# Shaping a nanobody against agmatinase

The target is an agmatinase from Candidatus Jorgensenbacteria, or possibly one domain of it. Its site consists mostly of loops, with some strand and helix residues.

Target sequence: MYNPELGEEVQELVKIATLPSVSGAREDIGETAAKWTDKFLISLGGEHSITPELVKPFLKRYPNLSVLQIDAHTDMRDEWEGSKNSHACAMRRVQELGVRNIVQVGIRNTAKEEQQYLKLENIFLGDTYELNRILTKLTTDVYLTFDVDGLDVSTMPATGTPEPGGLSYRQALEIIKAVAQKKNLVAADFVELSPIKNVPAYDFLVAKLIYSLISYCHAKT

Starting nanobody (VHH), which serves as the first lead: EVQLQESGGGLVQAGGSLRLSCAASGSISSFNFIGWYRQAPGKQREVVAVITRDGGTLYVDSVKGRFTISRDNAKNTVYLQMNSLKPEDTAVYYCNVIGRRLRPGSEWGKGTLVTVSS

This is the structural model for those sequences.
Amino acid sequence: MYNPELGEEVQELVKIATLPSVSGAREDIGETAAKWTDKFLISLGGEHSITPELVKPFLKRYPNLSVLQIDAHTDMRDEWEGSKNSHACAMRRVQELGVRNIVQVGIRNTAKEEQQYLKLENIFLGDTYELNRILTKLTTDVYLTFDVDGLDVSTMPATGTPEPGGLSYRQALEIIKAVAQKKNLVAADFVELSPIKNVPAYDFLVAKLIYSLISYCHAKT
Amino acid sequence: EVQLQESGGGLVQAGGSLRLSCAASGSISSFNFIGWYRQAPGKQREVVAVITRDGGTLYVDSVKGRFTISRDNAKNTVYLQMNSLKPEDTAVYYCNVIGRRLRPGSEWGKGTLVTVSS
Repeated sequence: MYNPELGEEVQELVKIATLPSVSGAREDIGETAAKWTDKFLISLGGEHSITPELVKPFLKRYPNLSVLQIDAHTDMRDEWEGSKNSHACAMRRVQELGVRNIVQVGIRNTAKEEQQYLKLENIFLGDTYELNRILTKLTTDVYLTFDVDGLDVSTMPATGTPEPGGLSYRQALEIIKAVAQKKNLVAADFVELSPIKNVPAYDFLVAKLIYSLISYCHAKT
Repeated sequence: EVQLQESGGGLVQAGGSLRLSCAASGSISSFNFIGWYRQAPGKQREVVAVITRDGGTLYVDSVKGRFTISRDNAKNTVYLQMNSLKPEDTAVYYCNVIGRRLRPGSEWGKGTLVTVSS
């Protein structure tokens, strides 16, 4: 893939490999990820509930790890519909792992039950973020979890719980570029894409975000 | 589009109180977050308090116990009660609603200046 910002083909600069899909128990996701903590692992998933198992092995390798969450929702419920492992609980489970910080960007929905687990200093609502403030709240080693519903509904309707007032494509690029270039971004996941039959545009959007992220990490100087 | 107008700022001595108002030109009942922000001279704008659609409130640590956010949906108004004011609270205060779609250059109001003298 050619990256016009760099004037170079990404595939010529970076060795990219695609691993087989993982199915089965949640623990199998963590075991697979643990084999690759010395690489920049990008995981594609359905529900946000996969993120705690993906973070675990990177936290073990990077004990000062912080997490950047791009999302419309805080996902800090302790329990949802009788389960602690629901998508709505994913970030609470990540918090329980003991990451140094969770910085939440694009947020425009939360539940009252989550309030006790939230830290407003680390929450950037809707599209009102400030890049330097995001960067200041993150530690050197960062895991990115990108819920596609962090994007505005006009940009990304292909998700289960779209919300107005979200990030534009350009704003999302601005944020991930800044983090990739100013921090040690050790891994990422992209979650909550719900493809629309015969409308592949949003699948291509996510693919473009991923390739841009890879390019930004490689171009770090 | 919902327009917002901040008021209630002024000069106050440390330990004093002020109540800020954010009057909206239309309904605010549907927004998931309504927040107060402040920008001190030479600093970036920062959130200080939010109220959620379901009545939850969140505060940054520096204002907890001193500031109270509330709203009156019938009046389309959000309030920030500021007690035990400190010189560090000196800033221009802005309100905003999350999910608002504004034309470029109209996302933020003019704000209301709060000056806390020692």

Each chain is numbered sequentially, without an antibody numbering scheme. All structures and binding effects here are predicted by computation rather than measured at the bench.

## The three CDRs and the nearby framework

Q: What does T52F, an aromatic replacement in CDR2, do?

A: The mutant ranks far lower than the starting design. Binder Thr52 only grazes target Thr110, whereas Phe52, in a different pose, lies against target Ile107, Arg108, Asn109, Thr110 and Leu125. Binder Phe33 covers that same patch in the starting design, so the rings probably compete.

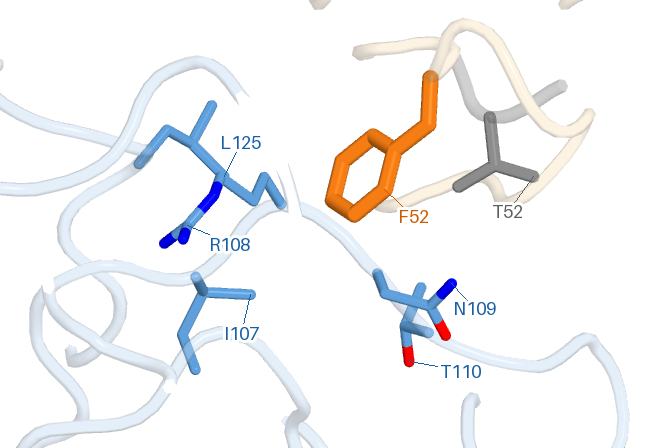
T52F is shown with the old side chain in gray, the new one in orange, and target Ile107 to Thr110 and Leu125 in blue. The close-ups each come from a single predicted structure, whose polar contacts are dashed; only those that persist from model to model count as bonds in the text.

Q: How does L58F, also in CDR2, fare?

A: It is predicted to be strongly deleterious. Binder Leu58 rests on target Gln115, Leu118 and Leu120. The ring gives up Gln115 and reaches target Ile107, Thr110, Ile123 and Leu125, while binder Asn32 and Asp54 lose their hydrogen bonds to the target backbone. Its bulk may pry those bonds apart.

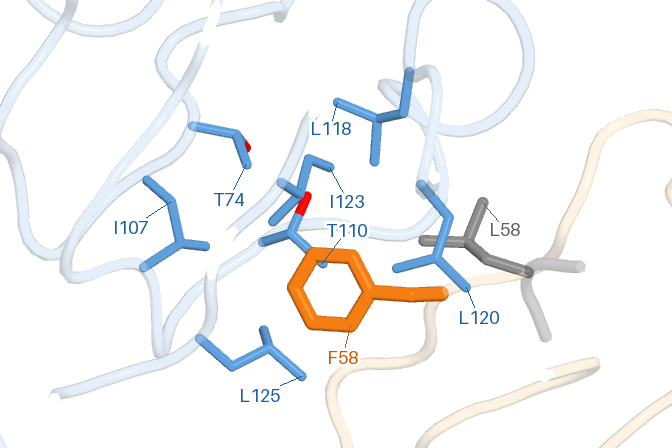
L58F appears among target residues including Thr110, Leu118, Leu120, Ile123 and Leu125.

Q: What if G99D puts an acid into CDR3?

A: This mutant ranks lower than the current lead. Binder Gly99 skims target Pro164 and Gly165, and Asp99 sits more firmly against the proline. A proline ring offers a carboxylate no charged partner, which may explain the cost.

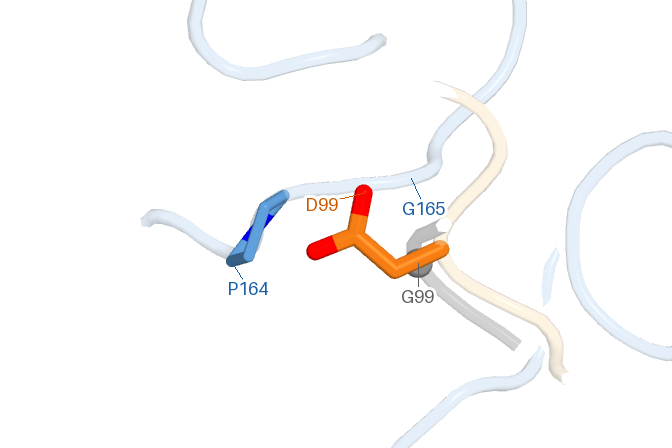
G99D is drawn beside target Pro164 and Gly165.

Q: And an acid in CDR1, through F33D?

A: The replacement is predicted to be highly deleterious. Binder Phe33 spans target Ile107 to Thr110 and Leu125, but with aspartate the nanobody cannot be placed reliably. The patch appears to need nonpolar cover, even though target Arg108 is positively charged.

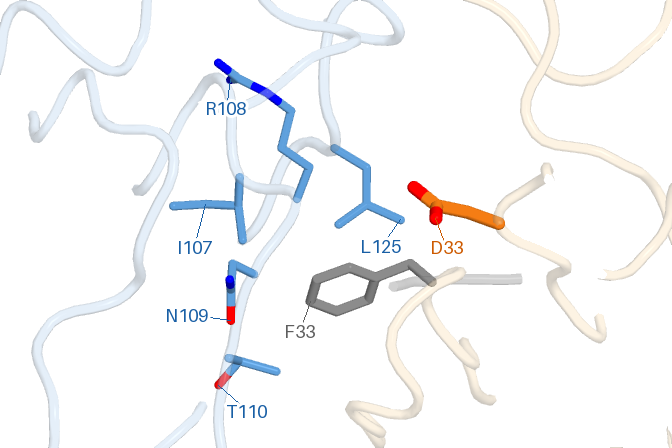
F33D is shown with target Ile107 to Thr110 and Leu125.

Q: How does D54I/N96F, with hydrophobic replacements in CDR2 and CDR3, compare?

A: It ranks lower. Binder Asp54 hydrogen-bonds to the backbone of target Lys112, which Ile54 merely brushes. Binder position 96 moves from slight contact with target Thr128 to packing against Leu125, and binder Arg45 gains a salt bridge to target Glu130. The lost hydrogen bond may outweigh these gains, but the two replacements are not tested separately.

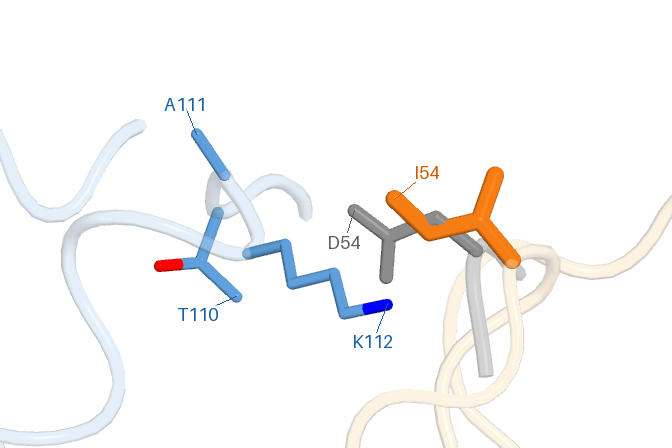
D54I is pictured next to target Thr110, Ala111 and Lys112.

Q: What comes of a positive charge in CDR3, with G99R?

A: The replacement is predicted to be deleterious. Binder Arg99 leaves the glycine's place near target Pro164 and Gly165 and scarcely reaches target Thr128. The pose shifts, and despite some new contacts, binder Asn32 loses its hydrogen bond to target Arg108 and binder Phe33 slips off target Ile107 and Asn109. The long side chain seems hard to accommodate.

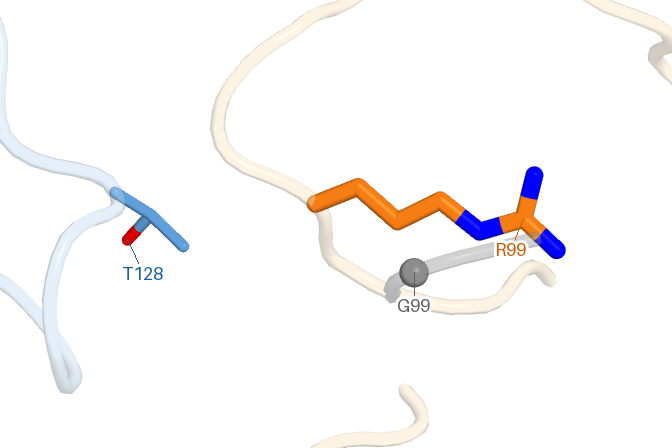
G99R is shown near target Thr128, with the old binder laid onto the new pose.

Q: Where does Y59W/G99A, spanning CDR2 and CDR3, rank?

A: It ranks about level with the current lead and is not carried forward. Binder Trp59, like the tyrosine, hardly meets target Leu120 and Glu121. Binder Ala99 settles against target Pro164, and binder Pro104 gains contact with target Asp152. At least in this pairing, position 99 seems to tolerate a small, uncharged side chain.

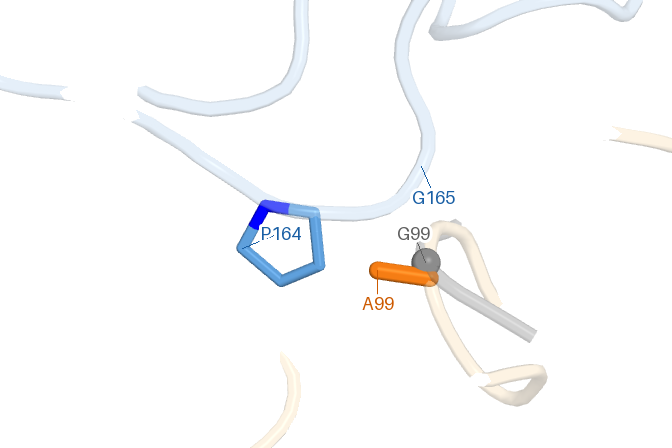
G99A appears with target Pro164 and Gly165.

Q: What about F33R/D54T, which changes CDR1 and CDR2?

A: This mutant ranks far lower. No dependable binding pose emerges, so the new residues' contacts are unknown. As with aspartate, a charge at binder position 33 may be a poor cover for target Ile107 and Leu125. Replacing binder Asp54, which hydrogen-bonds to target Lys112, could also contribute.

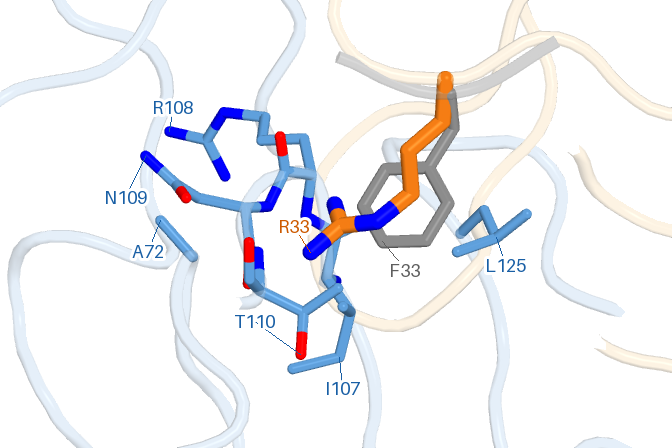
F33R is laid onto the earlier design's pose, near target Ile107 to Thr110 and Leu125.

Q: What happens when V50W enlarges a hydrophobic residue in CDR2?

A: The mutant ranks much lower. Binder Val50 contacts target Leu120, and tryptophan extends that contact to Ile123 and Leu125. However, binder Glu46 loses its salt bridge to target Arg133, and binder Trp108 leaves target Thr128. The large ring plausibly wedges the framework away from the target.

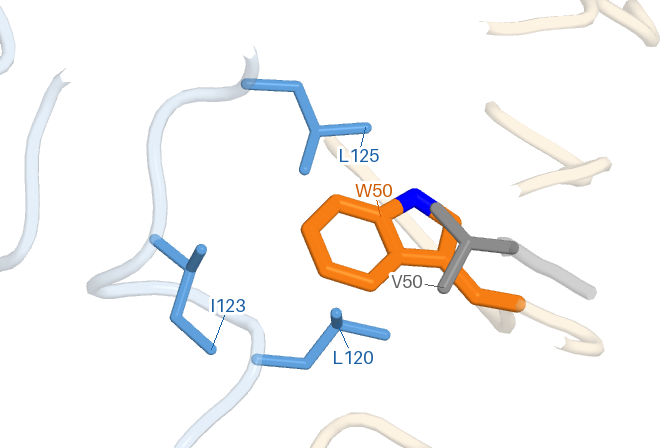
V50W is drawn with target Leu120, Ile123 and Leu125.

Q: What is the effect of R100G, which removes a CDR3 side chain?

A: It is predicted to be beneficial, and this mutant becomes the current lead. Binder Arg100 has no lasting target contact, and Gly100 only brushes target Pro164. Farther away, binder Gln44 gains a hydrogen bond to the backbone of target Arg133. The local contacts explain little, though glycine may let the loop settle more comfortably.

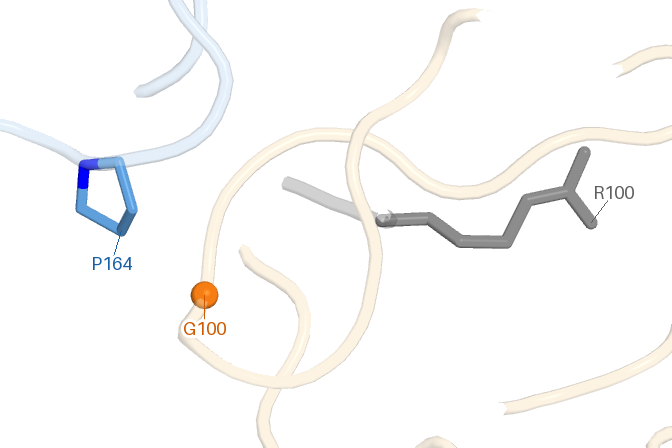
R100G appears beside target Pro164, with the old binder laid onto the new pose.

## Around target Arg108, Thr110 and Gly166

Q: With Gly100 in place, how does F33V/T52F fare?

A: It ranks higher and becomes the current lead. Binder Val33 keeps only target Arg108 and Leu125 from the patch that Phe33 covered. Binder Phe52 lies across target Arg108, Asn109, Thr110 and Leu125, where threonine only grazed Thr110. Binder Val50, Asp54 and Ile98 add contacts, while some framework contacts with target Arg133 disappear. Since T52F alone ranks far lower in the starting design, the smaller valine probably makes room for the new ring.

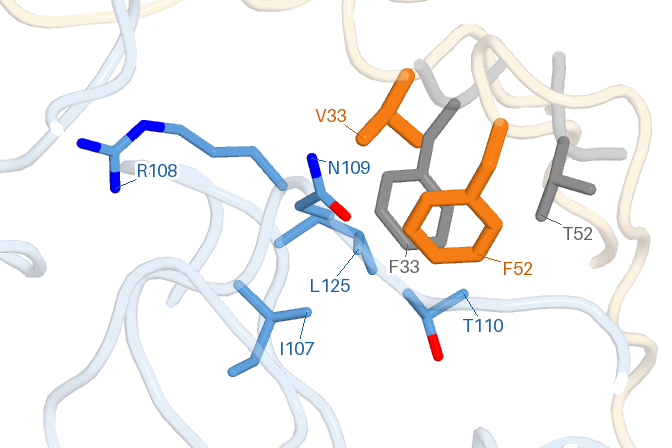
F33V/T52F is shown against target Ile107 to Thr110 and Leu125.

Q: What follows when G56R/G105Q replaces glycines in CDR2 and CDR3?

A: The pair is predicted to be deleterious. Binder Gly56 only skims target Lys112 and Gln115, whereas Arg56 hydrogen-bonds to target Thr110 and Gln115 and leans on Ala111 and Lys112. But binder Gln105 lacks the glycine's backbone hydrogen bond with target Gly166, and binder Phe52 comes off target Arg108, Asn109 and Leu125. These losses seem to outweigh the gains, and either replacement could be responsible.

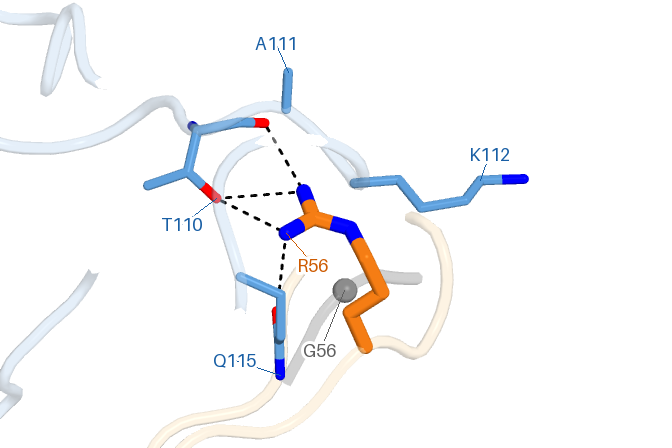
G56R is drawn with target Thr110, Ala111, Lys112 and Gln115.

Q: What does adding one methyl group, through G105A, do?

A: The mutant ranks lower. The backbone-to-backbone hydrogen bond between binder Gly105 and target Gly166 disappears, and Ala105 makes only faint contact with target Asp127. Binder Ser106 loses a hydrogen bond to that aspartate, and binder Tyr37 and Ile98 lose packing contacts. Having no side chain, glycine probably permits a close approach or a backbone shape that alanine and glutamine disfavor.

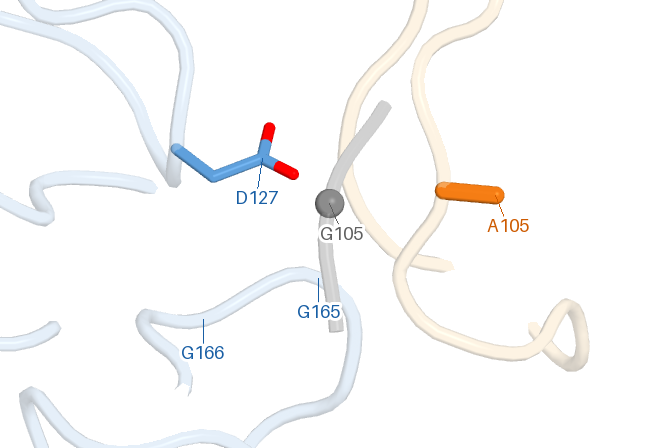
G105A is pictured near target Asp127, Gly165 and Gly166.

## CDR1 and CDR2 along target Ile107 to Leu125

Q: What if V33F restores the original CDR1 residue?

A: The reversal is predicted to be deleterious. Binder Phe33 reclaims target Ile107, Asn109 and Thr110, beyond valine's reach, but binder Phe52 loses target Arg108 and Asn109, and binder Tyr37 no longer packs against target Thr128. This single replacement shows that valine matters alongside Phe52, and it supports the idea that the patch has room for only one ring.

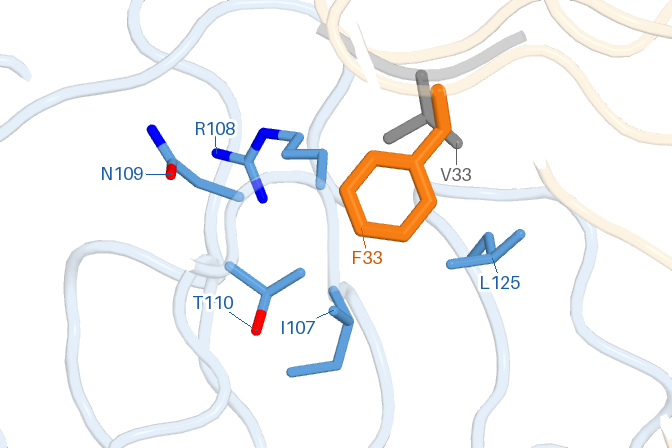
V33F appears with target Ile107 to Thr110 and Leu125.

Q: How does G55R, a positive charge in CDR2, compare?

A: It is predicted to be roughly neutral and is not kept. Binder Gly55 just reaches target Lys112, and Arg55 finds no consistent partner. Binder Asp54 loses the hydrogen bond from its backbone to that lysine, with little apparent cost. The arginine probably points into solvent.

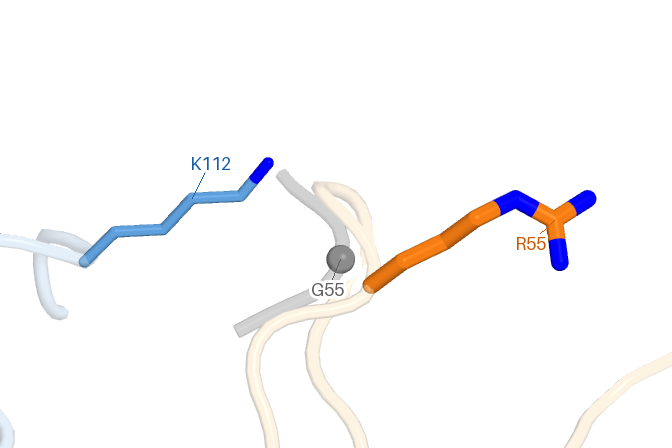
G55R is shown beside target Lys112.

Q: Where does L58F rank now that the binder carries Val33, Phe52 and Gly100?

A: It ranks far lower than the current lead. Binder Phe58 keeps leucine's contacts with target Gln115 and Leu118 but trades Leu120 for Thr110. Although the framework gains some packing, binder Tyr37 loses its hydrogen bond to target Thr128, and binder Asp54 no longer rests against target Lys112. The ring fares poorly in both backgrounds, which suggests that leucine's size and shape fit this spot better.

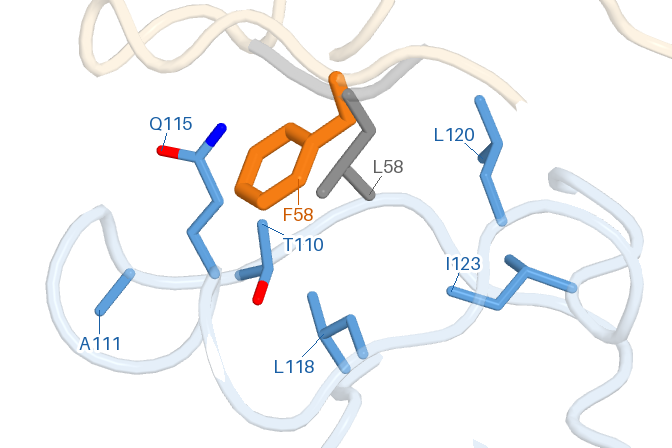
L58F is drawn among target residues including Thr110, Gln115, Leu118 and Leu120.

## The interface as a whole

The best design overall carries F33V/T52F/R100G. It ranks far higher than the starting nanobody, and its interface is predicted with confidence.

Final sequence: EVQLQESGGGLVQAGGSLRLSCAASGSISSFNVIGWYRQAPGKQREVVAVIFRDGGTLYVDSVKGRFTISRDNAKNTVYLQMNSLKPEDTAVYYCNVIGGRLRPGSEWGKGTLVTVSS

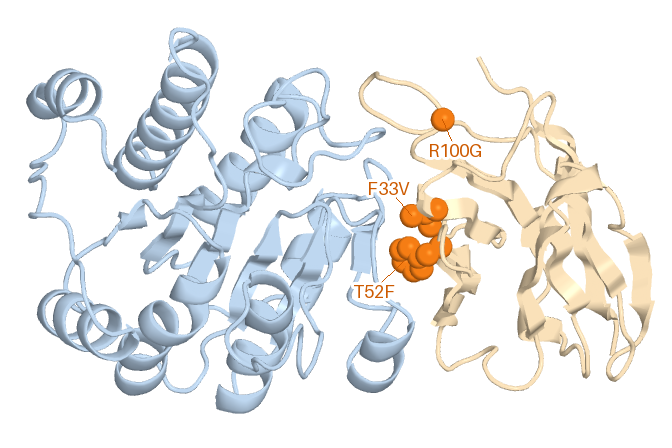
The final complex has the target in pale blue and the binder in pale orange, with the side chains that differ from the start as orange spheres.

The predictions favor a single aromatic ring over target Arg108 to Thr110 and Leu125, best supplied here by binder Phe52 with a small, nonpolar Val33 beside it. Around target Leu120, they favor aliphatic side chains of moderate size, as in binder Val50 and Leu58. Hydrogen bonds border this packing, from binder Asn32 and Asp54 to the backbone of target Arg108 and Lys112, and from binder Tyr37 and Ser106 to target Thr128 and Asp127.

In CDR3, the predictions favor a small, uncharged residue at position 99, glycine over arginine at 100, and glycine at 105, where the backbone meets target Gly166. They disfavor charges at binder positions 33 and 99, rings at both 33 and 52, and bulky aromatics at 50 or 58, whose added contacts come with losses elsewhere in the interface.